Engineer: The target is a putative N-acetylmannosaminyltransferase from Alphaproteobacteria.

Target sequence: MQQAASRITFFGTPVDLLDREQTLARAQQAMDSGQPLRHTALNVAKLIKLEGDELLAEDVRGSDLVGIDGMGIVLGLKLFGVDKAERVAGVDLFLDVLALCARTGRRPYILGARQDVLERAMAEAMQRNPGLEFAGARNGYYGPDDVPQIVADIRVSGADCLFVAMPTPRKERFLNAHARDLGVPFIMGVGGSVDVLAGHVSRAPRWMQRNGLEWFHRMVKEPRKMFWRYASTNAAYAWLLLKTKLSGRNPLERY

Starting binder sequence: EISEEDHNEEEFLFNYKMDDAMQKALPKVEKEFKEEGKSPTNDKDDALIFSILMGLGLKDVLKQ

Modelled complex:
């Protein structure tokens, strides 16, 4: 039994080595006690960009729980001797918290996504979790002048938890500015998890399902920002890992 | 704009599925390294494991 903290440092970033059940228990404790808990997920992309992006750095500093979302983080930790790290995918945690809310009578609020995706995700959540009731929802298409009303709506809703389903940097900008003022016990940035729940992207596109070679040809002929971002991000991470191994630096040292 | 949102959703799903496939494959790859008498005690072995997992993850994503 771990006595104190399961928190470590990886390249200057706090990382919590909680498994899925332990993470869910922390969310439940926050909702039960009313003591605020902000969760953020760490993947390779976030880790690589932290030095150069104050919004991301502030998101990590402002979070009470930094979970491992990417296998690159798990594998990087293993490379430096941390074998107990477990991935808790944001999608899985999102679904677990929704189920928890249904079992305990807690009411989530979702901020983000396109309206049609949001509605579909809520319907699917309620179908999977009989008895689940939302405190409210708001699509992610708003301007700066809308923010005071959005904050007020969330506060008035009495939400037990908030899921922020907006892309970076909009998610971090909202949470960094307003998380402390929302009066919500558990706050989690979920990104595209709402789209997965809605079924919008819950399965690979049919062209990917039919033929992997056809998928590859489409990728080459219609290059997508996602592929190049994935490749460049992982190259930067591989370089960071290699530099650190060659130099003998210990990335687990605290600051 | 609309295509940017669709691209972000595809990117999220791609990353999620890659991570899921790598997570599932890790125990198998580690077992094979132990059975061949290879120990992940050096940087080359660790890097090879990482590369294999990336390849297996891509194979799984393409198969689906």
């Amino acid at each position: 039994m771990q006595q104190a903290a399961s928190r470590i440092t990886f390249f200057g970033t706090p990382v919590d080595l909680l498994d899925r059940e332990q993470t869910l228990a922390r969310a439940q404790q926050a909702m039960d006690s009313g003591q605020p808990l902000r969760h953020t997920a760490l993947n390779v992309a976030k880790l690589i960009k932290l030095e150069g992006d104050e919004l991301l750095a502030e998101d990590v500093r402002g979070s009470d729980l930094v979970g491992i979302d990417g296998m690159g983080i798990v594998l990087g930790l293993k490379l430096f001797g941390v074998d107990k790290a477990e991935r808790v995918a944001g999608v899985d945690l999102f679904l677990d918290v929704l189920a928890l809310c249904a079992r305990t009578g807690r009411r989530p609020y979702i901020l983000g996504a396109r309206q049609d995706v949001l509605e579909r995700a809520m319907a699917e959540a309620m179908q999977r979790n009989p008895g689940l009731e939302f405190a409210g929802a708001r699509n992610g298409y708003y301007g700066p002048d809308d923010v005071p009303q959005i904050v007020a709506d969330i506060r008035v809703s009495g939400a037990d938890c908030l899921f922020v389903a907006m892309p970076t940097p909009r998610k971090e900008r909202f949470l960094n500015a307003h998380a402390r003022d929302l009066g919500v016990p558990f706050i989690m940035g979920v990104g595209g998890s709402v789209d997965v729940l809605a079924g919008h992207v819950s399965r690979a596109p049919r062209w990917m399902q039919r033929n992997g070679l056809e998928w590859f040809h489409r990728m080459v002929k219609e290059p997508r920002k996602m592929f190049w971002r994935y490749a460049s991000t992982n190259a930067a991470y591989a370089w960071l890992l290699l530099k650190t191994k060659l130099s003998g630096r210990n990335p687990l040292e605290r600051y | 704009e609309i295509s940017e949102e669709d691209h972000n959703e595809e990117e999220f799903l791609f990353n999620y599925k890659m991570d899921d496939a790598m997570q599932k494959a890790l125990p198998k790859v580690e077992k094979e390294f132990k059975e061949e008498g290879k120990s992940p005690t050096n940087d080359k072995d660790d890097a090879l494991i990482f590369s294999i997992l990336m390849g297996l993850g891509l194979k799984d994503v393409l198969k689906q």

Analyst: Every structure and binding outcome here is computed rather than measured.

Engineer: What happens to binding if we put Y16F+E30V into the binder?

Analyst: It is predicted to weaken. In the starting design, binder Y16 rests against target A89 and V91 and hydrogen-bonds to D92, while binder E30 forms a salt bridge with target K78. The edits remove both polar groups, and the mutant cannot be placed reliably. Either loss could be responsible.

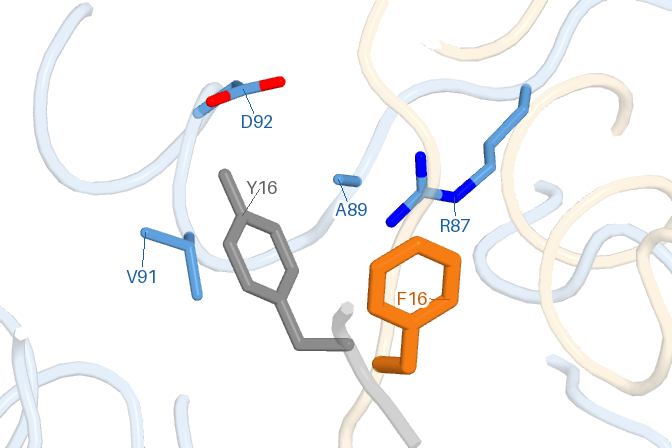
Y16F overlaid on the earlier pose, with the old side chain gray, the new one orange, and target R87, A89, V91 and D92 blue. In every panel, a dashed line is a polar contact in that particular model; the description keeps to bonds found in a majority of the models.

Engineer: Does L62G leave binding unchanged?

Analyst: Yes, roughly unchanged in the prediction. Binder L62 only grazes target G212, and the glycine only grazes target W228, so this side chain probably contributes little. The binder shifts and trades contacts near its N-terminus. The starting design remains the running best.

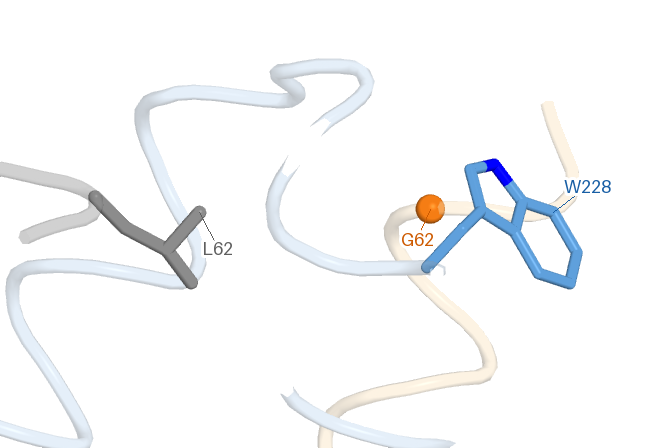
L62G near target W228, with the old binder overlaid on the new pose.

Engineer: What is the expected outcome of M22L relative to the running best?

Analyst: Binding is likely impaired. M22, in the binder's first helix, lies against target M71, and the mutant has no dependable pose. Branched leucine may fit there less well than flexible methionine.

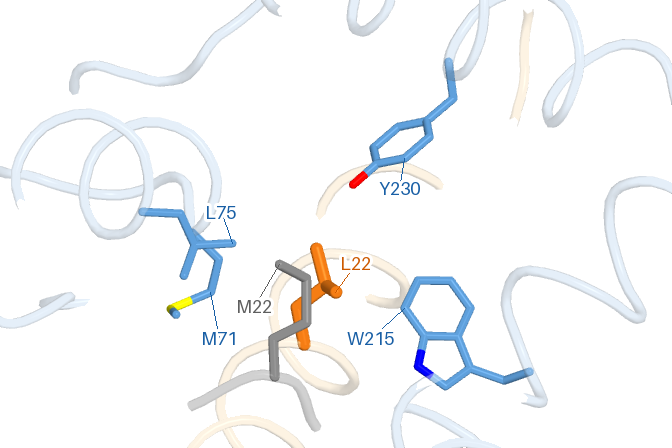
M22L with target M71, L75, W215 and Y230.

Engineer: Does L53I give the target a stronger partner?

Analyst: No, a predicted equivalent, so the edit is dropped. Although the pose shifts, either side chain reaches target L75 from the binder's second helix, suggesting that this hydrophobic contact tolerates different branching.

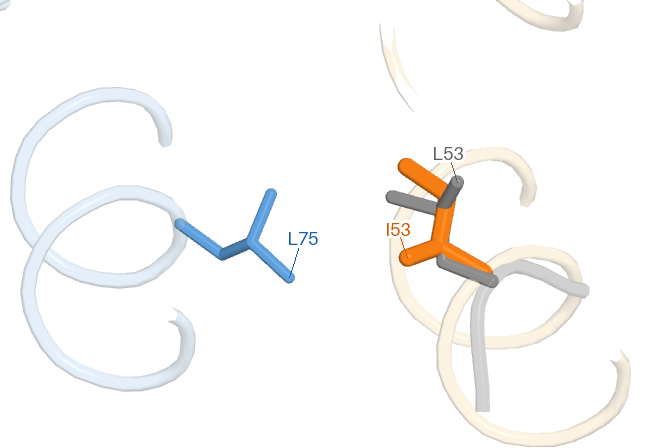
L53I beside target L75.

Engineer: Is the E10K+M54Q mutant a stronger binder?

Analyst: No, it is modelled as weaker, with an uncertain placement. Binder E10 has a salt bridge to target R224, and binder M54 touches target Y230 and N234. Reversing the first residue's charge or making the second polar could hurt, but this mutant doesn't separate them.

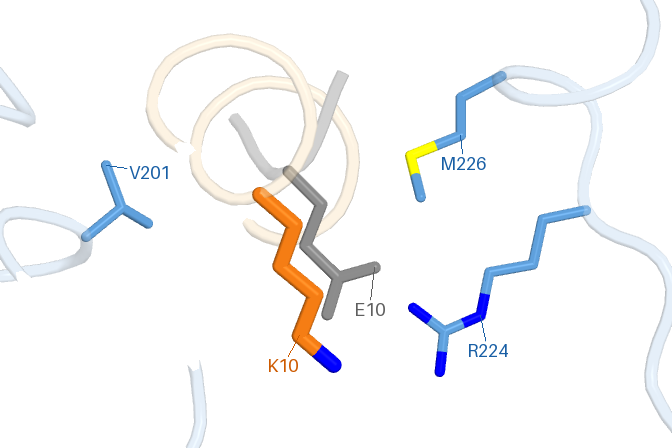
E10K overlaid on the earlier pose, with target V201, R224 and M226.

Engineer: What happens with M22Q+L53M?

Analyst: Predicted binding gets weaker. Binder M22 and L53 cover target M71 and L75 respectively, and no trustworthy pose emerges after the edits. A polar glutamine may suit that greasy patch poorly, though L53M could share the blame.

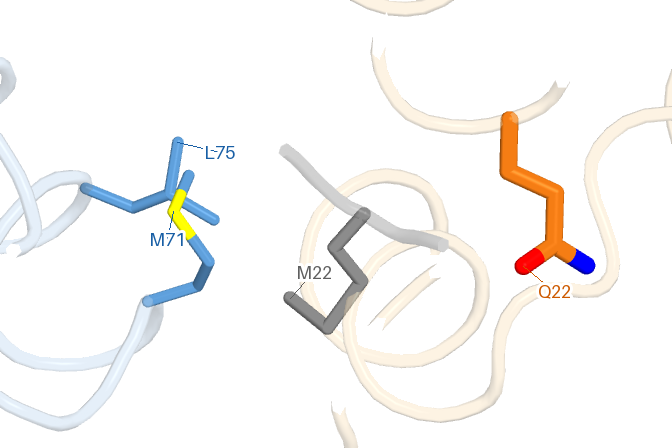
M22Q overlaid on the earlier pose, with target M71 and L75.

Engineer: Does F12L+Q23W leave binding unchanged?

Analyst: No, computed binding goes down. Binder F12 nestles against target V91, G192, S193 and V196, while binder Q23 hydrogen-bonds to target R87. Leucine offers less surface, and bulky tryptophan lacks glutamine's hydrogen-bond acceptor. Without a reliable pose, both explanations are tentative.

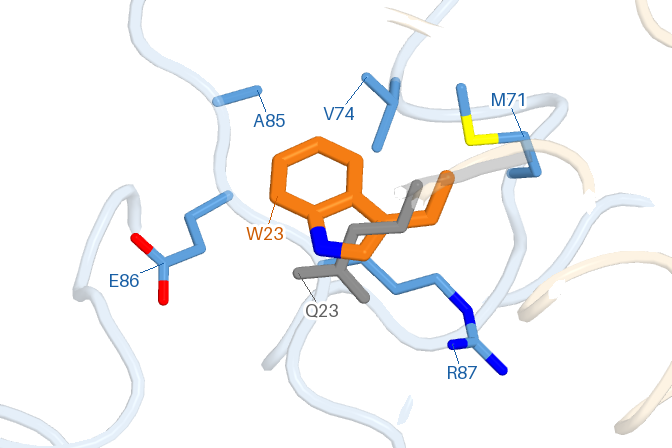
Q23W with target M71, V74, A85, E86 and R87.

Engineer: How is F12Y+D46F expected to compare with the running best?

Analyst: It is likely much improved, and becomes the running best. Binder D46 touches only target L79, whereas F46 spans target L75, L79 and L241, putting a nonpolar ring among leucines in place of a charge. Binder Y12 trades the phenylalanine's packing for a hydrogen bond to target D69. The pose also shifts, so this mutant alone can't assign the credit.

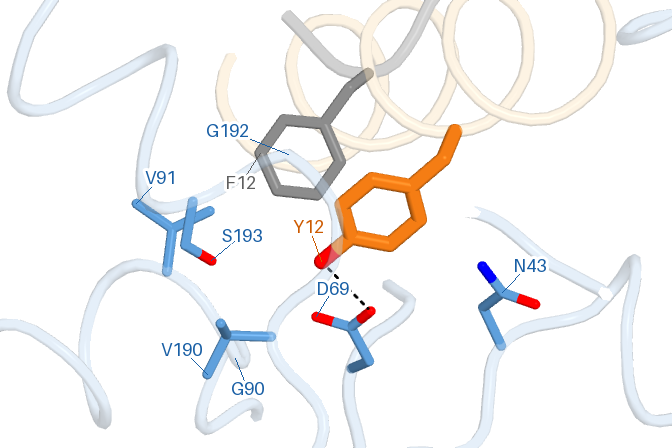
F12Y with target D69, V91, G192, S193 and nearby residues.

Engineer: Does F46V make a stronger partner than that design?

Analyst: No, a weaker one by prediction. Valine keeps the contact with target L79 but loses L75 and L241. Being hydrophobic seems insufficient here without the size to bridge those leucines.

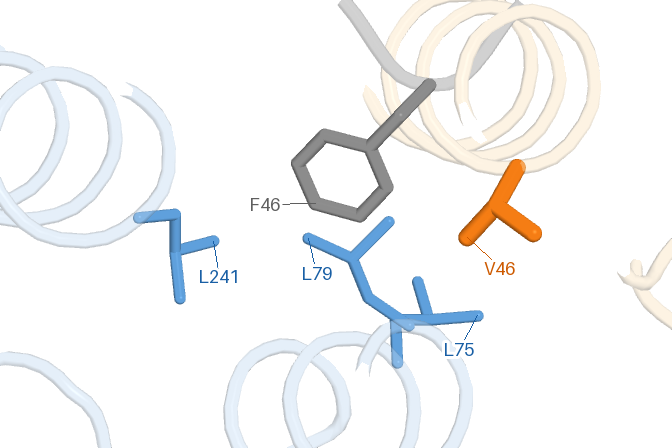
F46V with target L75, L79 and L241.

Engineer: Is E9Y+E10K a stronger binder?

Analyst: No, it is expected to bind about as well, and isn't kept. Binder Y9 lies against target D195 and V196, removing a like-charge pairing with D195 but giving up a hydrogen bond to the target G192 backbone. Binder K10 still touches target M226 but lacks the glutamate's salt bridge, which in the running best is to target R218. Gains and losses may cancel.

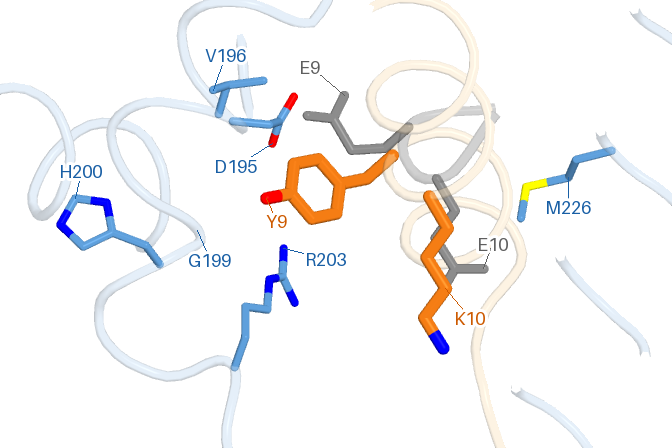
E9Y+E10K near target D195, V196 and M226, with the old binder overlaid on the new pose.

Engineer: What happens to binding with E9Y+F14K?

Analyst: It is predicted to get far weaker, and the binder has no convincing placement. Binder F14 sits against target M226, F227 and Y230, a largely nonpolar surface ill suited to lysine. Since E9Y is tolerated alongside E10K, F14K is the likelier cause, though it isn't isolated.

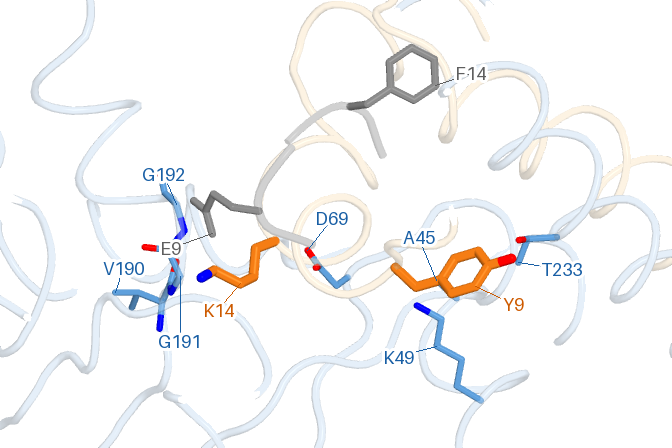
E9Y+F14K overlaid on the earlier pose, with target residues including K49, D69, G192 and T233.

Engineer: Does Y12F leave binding unchanged?

Analyst: No, modelled binding goes up, making this the running best. Binder residue 12 loses its hydrogen bond to target D69 and regains target V91, G192, S193 and V196, so packing appears to be worth more here. This design differs from the start only by D46F, which credits that edit with the earlier gain.

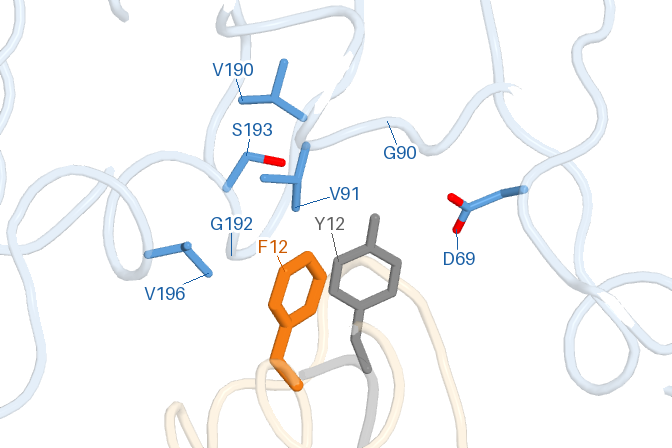
Y12F with target residues including D69, V91, G192, S193 and V196.

Engineer: What should we expect from D19N+D20N?

Analyst: Likely comparable binding, so the running best stands. Binder N19 retains the aspartate's hydrogen bonds to target Y230 and the M71 backbone. At binder position 20, a salt bridge with target R87 becomes a hydrogen bond, and a like-charge pairing with target D92 disappears. Hydrogen bonding may matter more than charge at these positions.

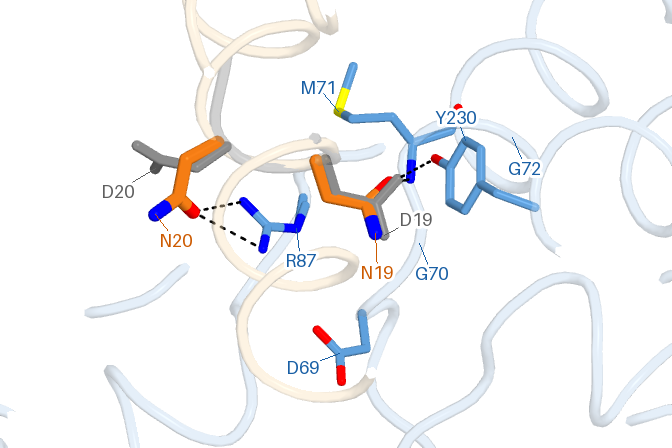
D19N+D20N with target D69, G70, M71, G72, R87 and Y230.

Engineer: Does L58Y give the target a stronger partner?

Analyst: Yes, a stronger one in the prediction, and it is carried forward. L58, in the binder's second helix, touches target F227, while tyrosine reaches both F227 and P223. The larger ring probably covers more of this nonpolar patch.

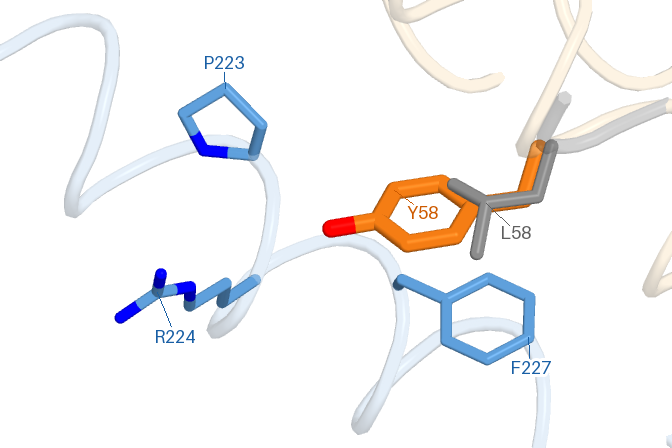
L58Y with target P223, R224 and F227.

Engineer: Is the D20T+I49M mutant a stronger binder?

Analyst: Yes, it is computed to be stronger and becomes the running best. Binder T20 replaces the salt bridge to target R87 with a hydrogen bond and puts no negative charge near target D92. Binder M49 just brushes target L75, where isoleucine has no steady contact. Asparagine at 20 makes the same trade in a mutant with no gain, so these contacts don't fully explain the result, and neither edit can take sole credit.

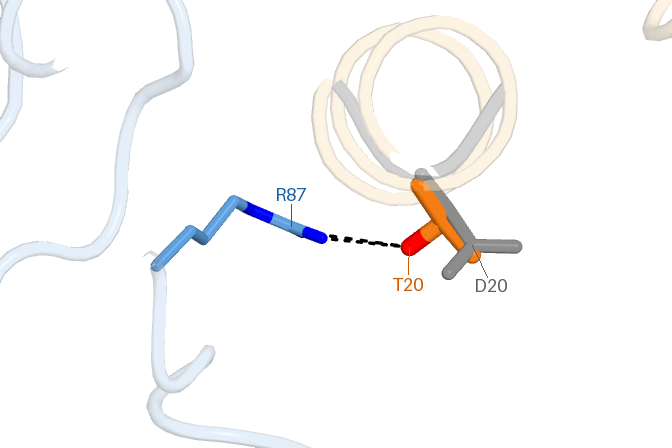
D20T beside target R87.

Engineer: What happens if we go with Y16M+M18V?

Analyst: Predicted binding gets far weaker. Binder M16 keeps only target V91, losing the tyrosine's contact with A89 and hydrogen bond to D92. Binder V18 keeps target Y230 but loses F227. Binder F12 also comes away from target V91 and V196, suggesting that the pair loosens the first helix more widely.

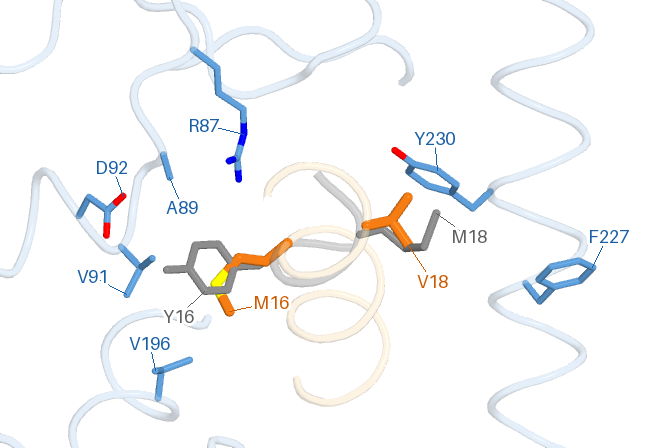
Y16M+M18V with target R87, A89, V91, D92, V196, F227 and Y230.

Engineer: Does E10G+F46Q leave binding unchanged?

Analyst: No, it is expected to go down. Binder G10 loses the glutamate's salt bridge, now with target K221. Binder Q46 still meets target L75 and L79 and hydrogen-bonds to the L75 backbone, but lacks the ring's contacts with target A238, L241 and L242. That resembles F46V, although the glycine may also destabilize the binder's helix.

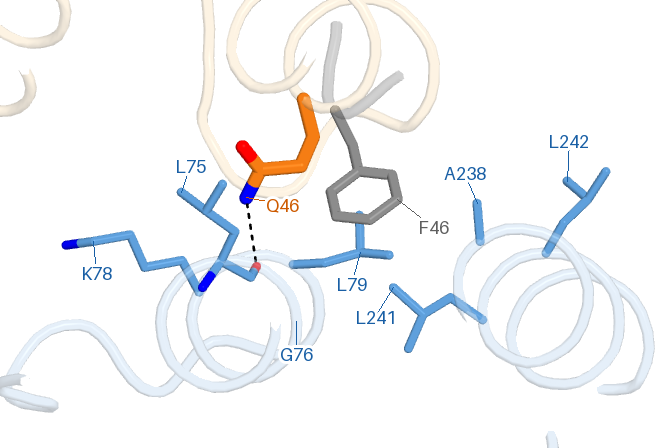
F46Q with target L75, G76, K78, L79, A238, L241 and L242.

Engineer: Which design is best overall?

Analyst: The one carrying D20T+D46F+I49M+L58Y. It is predicted to bind far better than the start, and its interface is modelled with confidence.

Final binder sequence: EISEEDHNEEEFLFNYKMDTAMQKALPKVEKEFKEEGKSPTNDKDFALMFSILMGLGYKDVLKQ

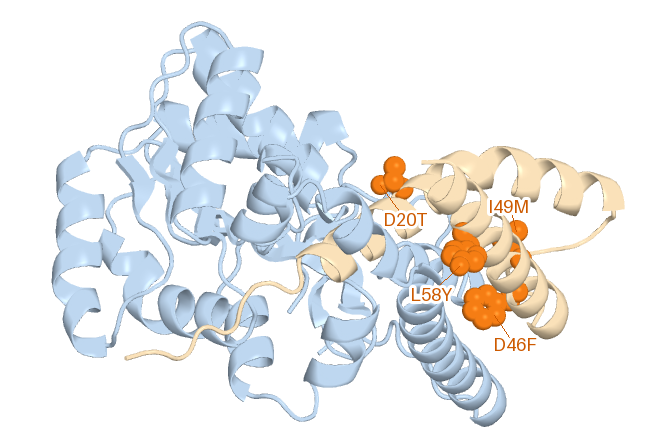
The final complex, with the target pale blue, the binder pale orange, and side chains that differ from the start as orange spheres.

Engineer: What does this target want from a binder?

Analyst: The predictions favor large side chains on its hydrophobic patches. The clearest cases are phenylalanine at binder position 46, bridging target L75, L79 and L241, phenylalanine at 12 against target V91 and V196, and tyrosine at 58 on target F227. At binder position 22, against target M71, methionine is preferred to leucine.

Evidence from paired edits is less certain. It favors keeping binder F14 and M18 around target F227, and binder Y16 with its hydrogen bond to target D92. Binder positions 19, 20 and 23 appear to suit hydrogen-bonding side chains around target R87, and T20 is favored together with M49.

The predictions argue against a small or charged residue at binder position 46, an added hydroxyl at 12 and, more tentatively, a charge at 14 or smaller side chains at 16 and 18. Binder positions 9, 10, 53 and 62 tolerate some substitutions, but with no predicted gain.